The target is a PhiE125 gp8 family phage protein from Actinomycetes, or possibly one domain of it.

Target sequence: MSIVTLAEAKKQLRIDVSDTSDDDELQEYVDAITGVVEDYKKEIIEARQISQDLDLCGRRRFRLWRVPVISLVSIATFDGSTTWDVANMRTDPETGLVRVLSGPPVSGAVEVVYQAGYTTVPNRYKRGALVILQHNWETQRGKGGPVRGGVIGPEEVHPRFFYSIPRKALEWLGAPRPVVG

The binder is a nanobody (VHH) with this starting sequence: EVQLVESGGGVVQPGRSLRLSCAASGFTLRYGATHWVRQAPGKGLEWIGNIDSYSVADYNPSLKSLVTISRDDSTNTLYLQMNSLRAEDTAIYYCAKSPFGSYSPKSFLLFDYWGKGTLVTVSS

Predicted structure:
Amino acid sequence: MSIVTLAEAKKQLRIDVSDTSDDDELQEYVDAITGVVEDYKKEIIEARQISQDLDLCGRRRFRLWRVPVISLVSIATFDGSTTWDVANMRTDPETGLVRVLSGPPVSGAVEVVYQAGYTTVPNRYKRGALVILQHNWETQRGKGGPVRGGVIGPEEVHPRFFYSIPRKALEWLGAPRPVVG
Amino acid sequence: EVQLVESGGGVVQPGRSLRLSCAASGFTLRYGATHWVRQAPGKGLEWIGNIDSYSVADYNPSLKSLVTISRDDSTNTLYLQMNSLRAEDTAIYYCAKSPFGSYSPKSFLLFDYWGKGTLVTVSS
Repeated sequence: MSIVTLAEAKKQLRIDVSDTSDDDELQEYVDAITGVVEDYKKEIIEARQISQDLDLCGRRRFRLWRVPVISLVSIATFDGSTTWDVANMRTDPETGLVRVLSGPPVSGAVEVVYQAGYTTVPNRYKRGALVILQHNWETQRGKGGPVRGGVIGPEEVHPRFFYSIPRKALEWLGAPRPVVG
Repeated sequence: EVQLVESGGGVVQPGRSLRLSCAASGFTLRYGATHWVRQAPGKGLEWIGNIDSYSVADYNPSLKSLVTISRDDSTNTLYLQMNSLRAEDTAIYYCAKSPFGSYSPKSFLLFDYWGKGTLVTVSS
């Protein structure tokens, strides 16, 4: 999916919504743009479920690596034999730090399932995404979708996003989250 | 120069396991987004998953129970462990690099370097 729609992309490009001649190609840009923005910002933007495997030794604090965190869904050993009640925990959405407030600490090889991203994508992120999409459309569009790989790869894939982010897009997106080493 | 070299493919019987390797050079796997992708005969590309800099793996939900992705930072090698193989797992398996970090989506449009692939054939 994507943080922008095909219709929003068409509006950005001043393409009439009834003109479907480039829809397949434009959809490829729409599908790709979320990753470009999320990579720059160092955060999940399009809300989705994340599964994170951890190996913990009796911990009452641990970190989720994909932020911002919307909610914890479940914590269980991989075979499901032990589960923890996520209602007994508090998560800092911005840092991903989880604290066990009551009940047993988390131990063992566990799968932590959580929702990350924004329940409502900030308009600034959508606008920044559309500026990037427009830049790529106007400067790199030509043949249509993937047919052959670029340098090395399967013949049906052609890479299209080799670019810096336009300054106008950076003004919408703001600074990325700090890199955690 | 960025290079990705897959190995470990071959003919295996159904129900068996197989581990594929992807040796990377010209960049550090730990700081990038490198993915496993496969293509069955006559089919389109299917994303398998990736592993990020914090060793958090993200998988295609339809394959999650069958595969495990891991990375050895000391050898700069990505691995794909496949278990309980079925005939439909017959495919060319590729590793592919995105210029974007761990948050790269599953869009193949973003993958700028690919290995040549390693063929896995599951048959009796």

The site on the target spans helical stretches around E28 to D39 and P154 to F162, strand residues including R48 to D53 and E111, and loop residues such as K42 to I44, W65 and R66. Numbering runs sequentially along each chain and follows no antibody scheme.

All structures and effects on binding described here are computed, with none measured in the laboratory. Each variant makes one or more swaps in the parent sequence, meaning the best nanobody up to that point.

What does D58E, in CDR2, do to the starting nanobody?

Prediction: The variant is a better predicted binder and becomes the parent sequence. The starting nanobody cannot be placed reliably on the target, whereas E58 now forms a salt bridge with target R48 and rests against I50. Glutamate keeps the charge and adds a methylene, so the extra reach may be what helps.

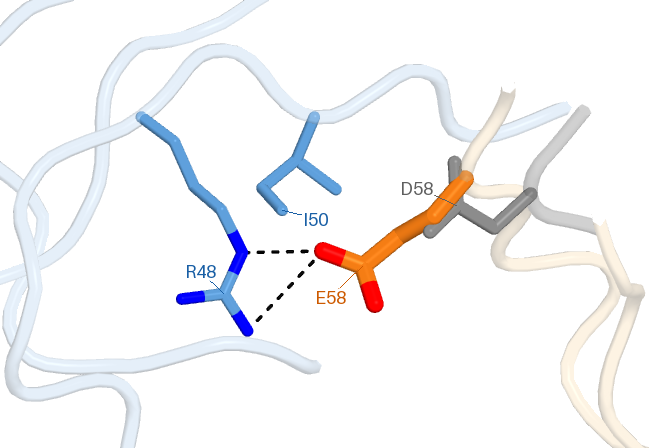
D58E is shown with target R48 and I50, with the old side chain gray, the new one orange and target residues blue. Dashes in these pictures mark polar contacts in a single prediction; some don't hold up in repeat predictions, and the text doesn't count them.

How does the nanobody fare with D52W in CDR2?

Prediction: It is a far poorer predicted binder. In the parent sequence, D52 pairs with the positive charge of target R66; with tryptophan there, no dependable binding arrangement emerges. Losing the charge, adding a bulky ring, or both could be responsible.

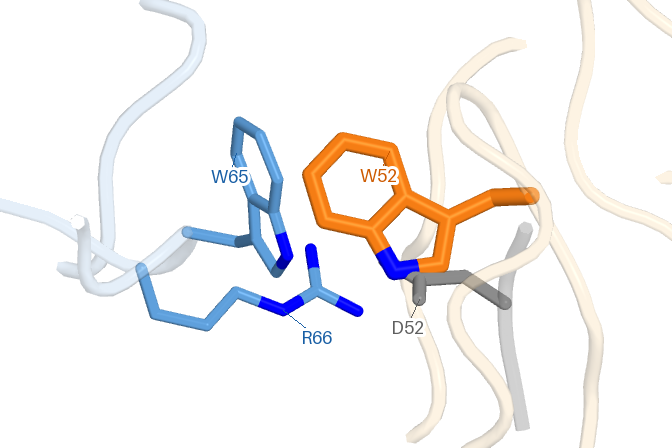
D52W is shown beside target W65 and R66.

What follows from Y54A+Y103F, in CDR2 and CDR3 respectively?

Prediction: A much poorer predicted binder results, and its position on the target is uncertain. Binder Y54 ordinarily leans on target W65. Binder Y103 nestles among target E38, D39, K42, E43, I44 and R66, hydrogen bonding to the K42 backbone. Phenylalanine lacks the hydroxyl for that bond and alanine removes the ring at 54, so either swap could contribute.

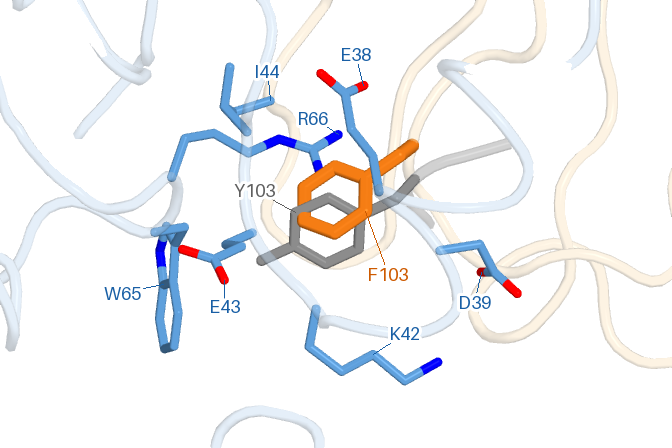
Y103F is shown among target E38, D39, K42, E43, I44, W65 and R66.

How does V56Y+Y103E, again spanning CDR2 and CDR3, compare with the parent sequence?

Prediction: This is a far poorer predicted binder, without a trustworthy docked structure. The compact V56 of the parent sequence fits against target Q52, W65 and R66, where tyrosine may be too large. Glutamate at 103 gives up the aromatic ring and would bring negative charge near target E38, D39 and E43. The effects cannot be separated.

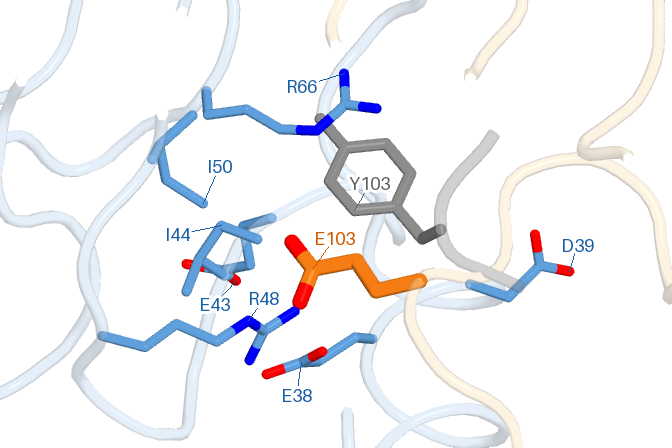
Y103E, with the variant overlaid on the earlier design's pose, is shown with target E38, D39, E43, I44, R48, I50 and R66.

What happens with the adjacent CDR2 swaps V56D+A57H?

Prediction: They make the nanobody a much poorer predicted binder, with no clear placement. Aspartate puts a charge where valine offers a nonpolar surface to target Q52, W65 and R66, which may be costly. Binder A57 hydrogen bonds to target S51 backbone to backbone, something histidine could do in principle, so its part is unclear.

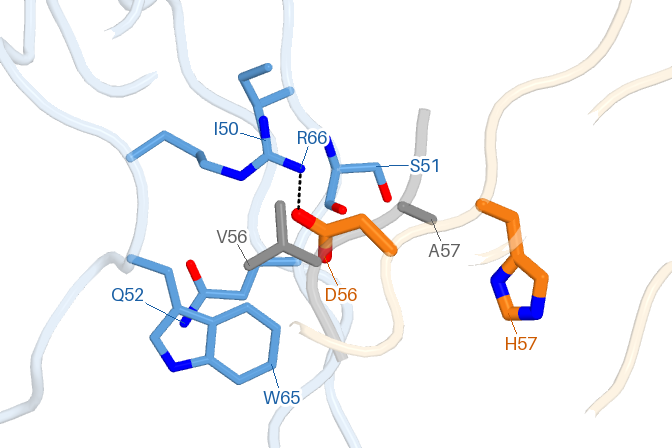
V56D+A57H is shown with target I50, S51, Q52, W65 and R66.

What is the effect of S55G+A57R in CDR2?

Prediction: The pair gives a far better predicted binder and is carried forward. The backbone hydrogen bonds persist, from binder 55 to target D53 and from binder 57 to target S51. R57 also lies against S51 and adds salt bridges to target D53 and E111. Elsewhere, binder L109 meets target F161, while binder F108 leaves target V157. The new charge pairing is the likeliest explanation, although the flexibility of G55 may contribute.

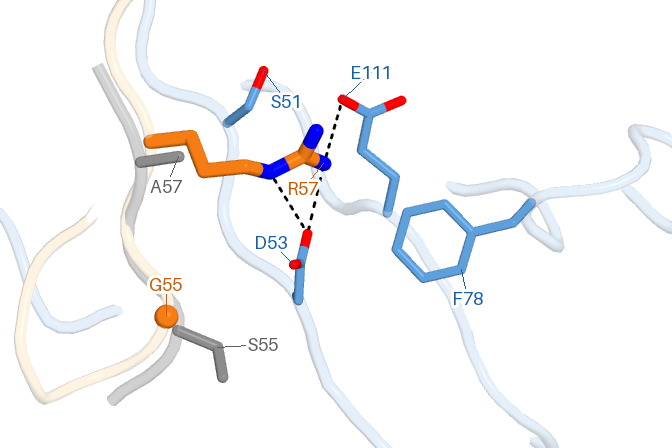
S55G+A57R is shown with target S51, D53, F78 and E111.

Does D112G+Y113R, at the end of CDR3, change anything?

Prediction: The variant is a comparable predicted binder, so the parent sequence stays. Binder D112 has a salt bridge to target R160, whereas G112 only grazes target H158. The faint contact of binder Y113 with R160 disappears, as does that of framework W114 with target G153. These contacts seem dispensable, unless the swaps offset each other.

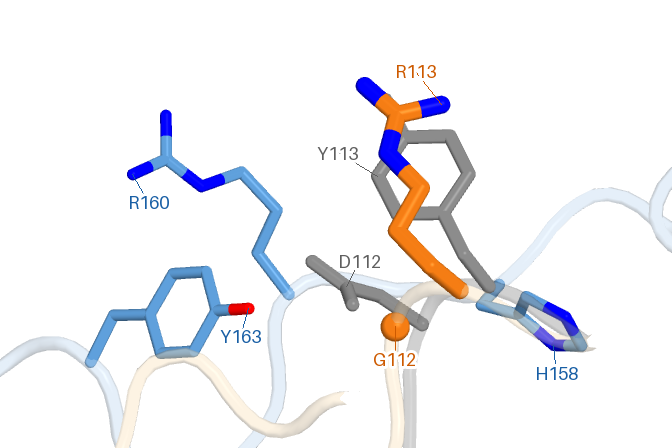
D112G+Y113R is shown near target H158, R160 and Y163.

Where does F108H+Y113S, also in CDR3, leave the nanobody?

Prediction: It is a poorer predicted binder. Neither residue at 108 holds a lasting contact, and Y113 only brushes target R160, which serine does not. Yet the nanobody shifts: its F100, Y103 and L109 lose packing against target D39, E38 and F161 respectively, while its Y103 and S104 gain hydrogen bonds to D39 and E38. An indirect effect on loop shape is plausible.

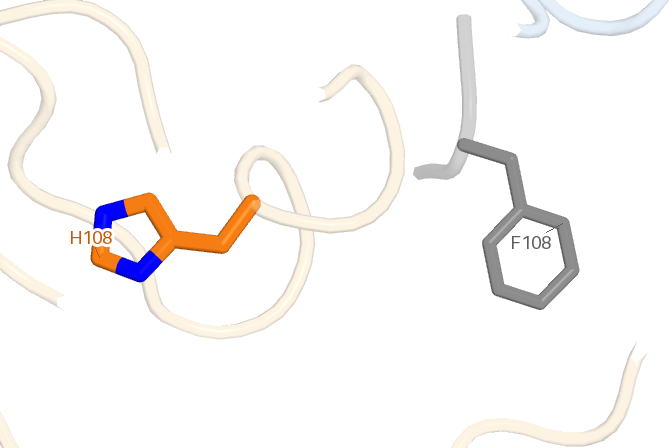
F108H is shown with the old binder overlaid on the new pose and no target residue close enough to draw.

What comes of Y54K+E58D in CDR2?

Prediction: The outcome is a poorer predicted binder. K54 still touches target W65 but loses tyrosine's hydrogen bond to the backbone of target V180, and its charge may be unwelcome near target R66. D58 keeps the salt bridge to target R48 but no longer packs against R48 or I50. That fits the earlier advantage of glutamate, though both swaps may matter.

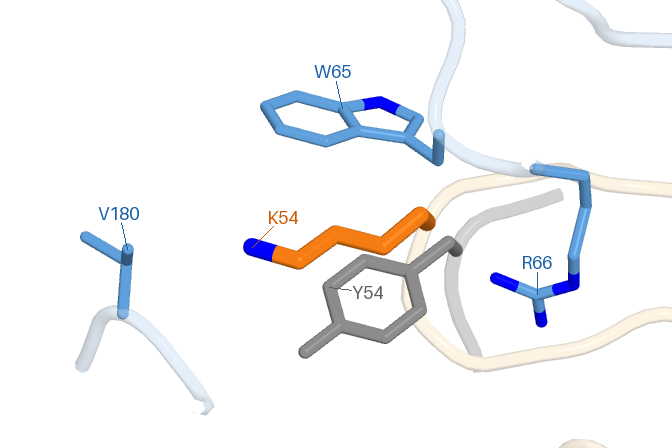
Y54K is shown beside target W65, R66 and V180.

How does the CDR3 swap F100L turn out?

Prediction: As a predicted binder, the variant is about level with the parent sequence, which is retained. Leucine lies against target D39 and Y163 just as phenylalanine does, suggesting that a nonpolar side chain can serve here without being aromatic.

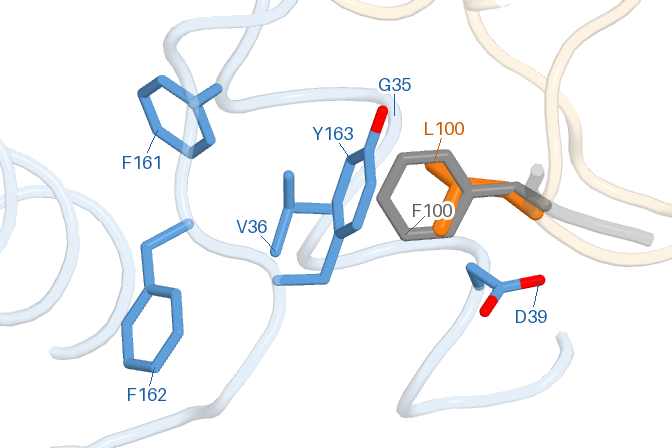
F100L is shown with target G35, V36, D39, F161, F162 and Y163.

What about R57T in CDR2 together with a CDR3 swap, as R57T+P99G?

Prediction: This combination is a poorer predicted binder. T57 keeps the backbone bond to target S51 but forfeits the salt bridges to D53 and E111, and binder G55 loses its bond to D53. Binder P99 rests on target R160 and Y163, while glycine merely skims Y163. Binder D112 gains a hydrogen bond to Y163. The lost charge pairing probably hurts, and a looser CDR3 may too.

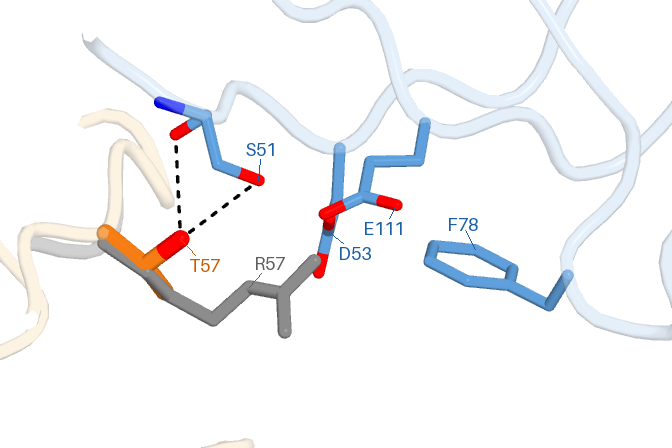
R57T is shown with target S51, D53, F78 and E111.

How does the nanobody respond to S102Q+K106Y in CDR3?

Prediction: It becomes a poorer predicted binder. Position 102 keeps its backbone hydrogen bond to target R66. Replacing K106 removes a positive charge close to target R48, which looks helpful, though tyrosine makes only glancing contact with target M1, D31, E46 and R48. The contacts do not explain the decline.

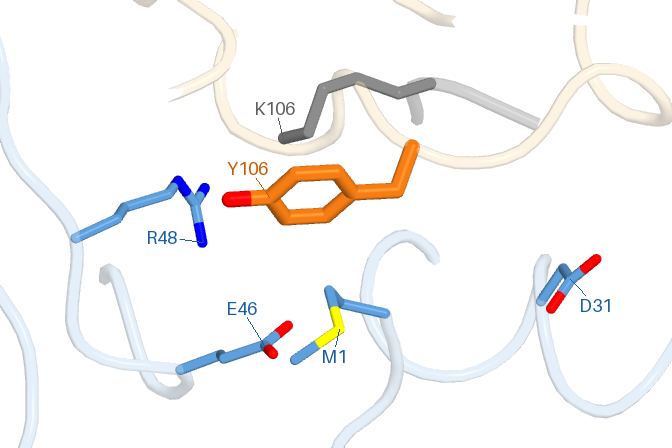
K106Y is shown with target M1, D31, E46 and R48.

What does Y54E+D112E, in CDR2 and CDR3, bring?

Prediction: It yields a better predicted binder, the new parent sequence. E54 trades tyrosine's contacts with target W65 and V180 for a salt bridge to target R66. E112 gives up the bridge to target R160 and just brushes H158. Binder G55 and V56 also lose contact with target D53 and Q52 respectively. An acid near R66 plausibly outweighs these losses, consistent with the lysine variant, but neither swap is tested alone.

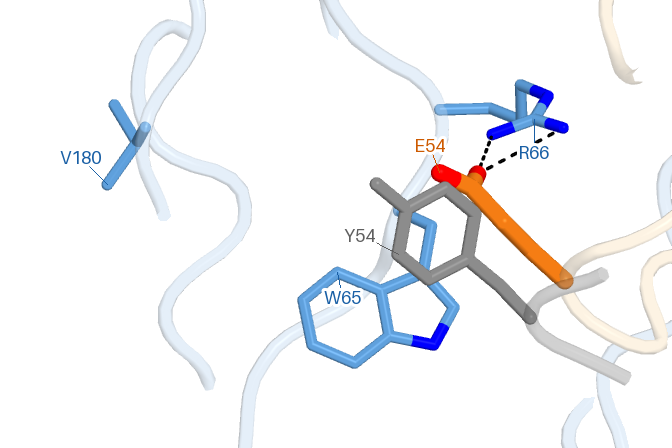
Y54E is shown beside target W65, R66 and V180.

What is the consequence of S107N in CDR3?

Prediction: The nanobody is a far poorer predicted binder. Serine sits against target D31 and A32. Asparagine keeps A32 and hydrogen bonds to the backbone of target E28, but binder L110 comes away from target A32 and F162. Although binder G55 regains its bond to target D53, the larger side chain seems to spoil the close fit of CDR3 against the helix.

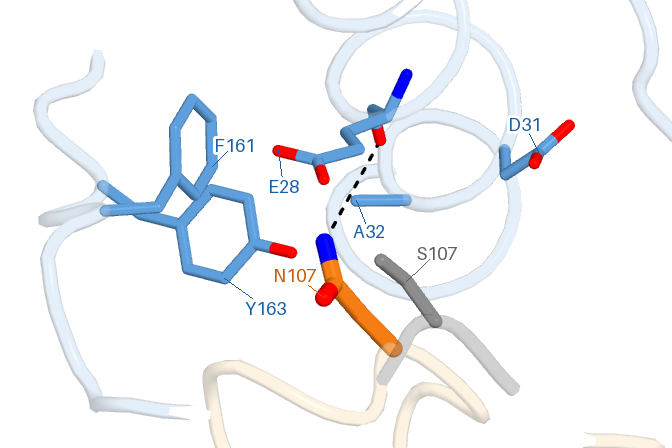
S107N is shown with target E28, D31, A32, F161 and Y163.

How does the CDR3 pair F100N+Y103S perform?

Prediction: Compared with the parent sequence, it is a poorer predicted binder. N100 loses hold of target D39, and S103 reduces tyrosine's broad contact to light touches on target D39 and R48. The nanobody moves, its P105 and S107 leaving target G35 and D31 as its E54 and V56 meet target W65 and Q52. Small polar residues probably cannot cover the surface that the rings do.

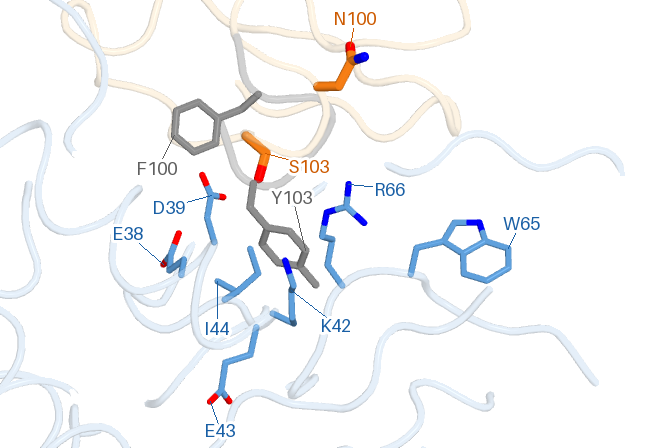
F100N+Y103S is shown with target E38, D39, K42, E43, I44, W65 and R66.

What results from S107A+L109M in CDR3?

Prediction: A better predicted binder emerges, and both swaps are kept. A107 preserves the contacts with target D31 and A32. The pose adjusts, and M109 lies against target E28 and Y29, where leucine touches E28, P146 and F161. Alanine stays small while flexible methionine may follow the helix more closely; the gain belongs to the pair.

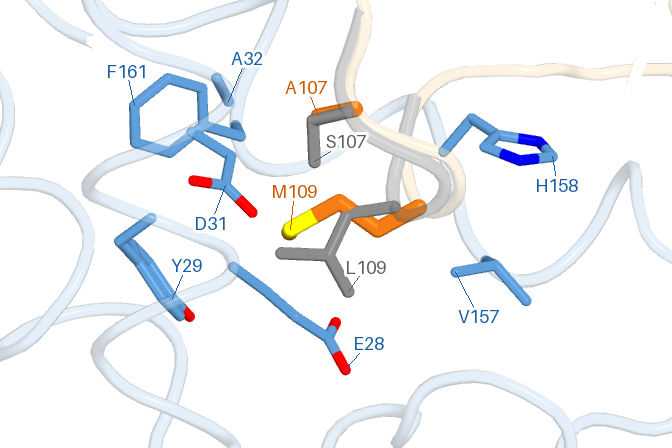
S107A+L109M is shown with target E28, Y29, D31, A32, V157, H158 and F161.

Does F108L in CDR3 make a difference?

Prediction: The variant is a poorer predicted binder and is set aside. F108 has no persistent target contact and leucine only grazes target V157, so the interface offers no clear reason. The ring may support the loop's shape, which would also fit the histidine variant.

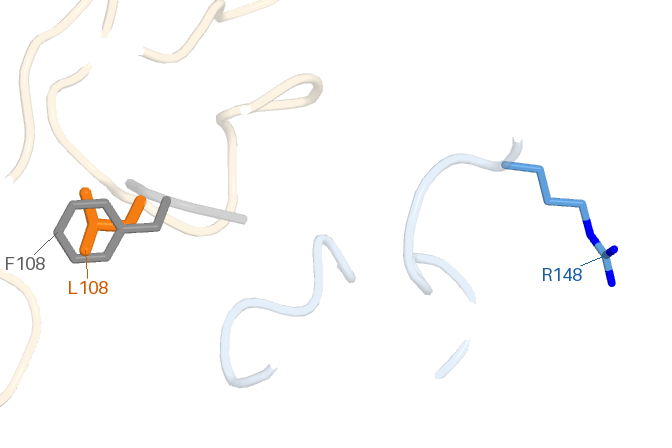
F108L is shown with target R148.

The best design overall carries Y54E+S55G+A57R+D58E+S107A+L109M+D112E. It is a far better predicted binder than the start, with a confidently modelled interface.

Final sequence: EVQLVESGGGVVQPGRSLRLSCAASGFTLRYGATHWVRQAPGKGLEWIGNIDSEGVREYNPSLKSLVTISRDDSTNTLYLQMNSLRAEDTAIYYCAKSPFGSYSPKAFMLFEYWGKGTLVTVSS

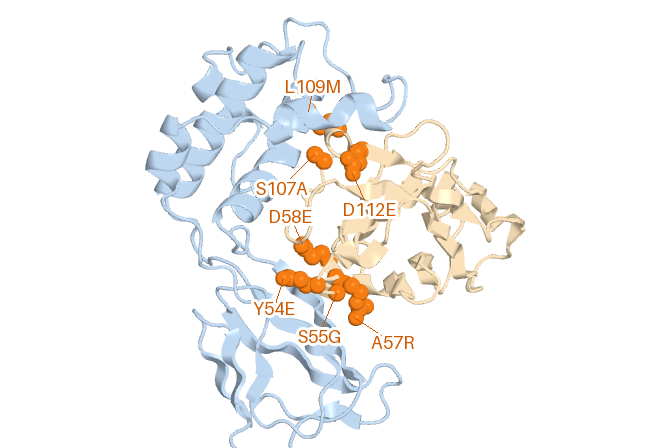
The final complex is shown with the target pale blue, the binder pale orange and side chains that differ from the start as orange spheres.

In CDR2, the predictions favor charges that complement the target: acidic D52 and E54 for target R66, R57 for target D53 and E111, and the longer acid E58 for target R48 and I50. Compact, nonpolar V56 sits against target W65 and R66, while the backbone of position 57 pairs with target S51.

In CDR3, they favor close packing: tyrosine at 103 against the target's E38 to I44 stretch, phenylalanine or leucine at 100, and a small residue at 107. Binder M109 covers target E28 and Y29, and binder L110 covers target A32, F161 and F162. Phenylalanine is preferred at 108 despite its lack of steady contact, while 112 and 113 appear more tolerant.

The clearest things to avoid, on these predictions, are tryptophan at binder position 52, asparagine at 107 and leucine at 108. Paired swaps also argue against replacing Y103 or R57, or putting a bulky or charged residue at 56.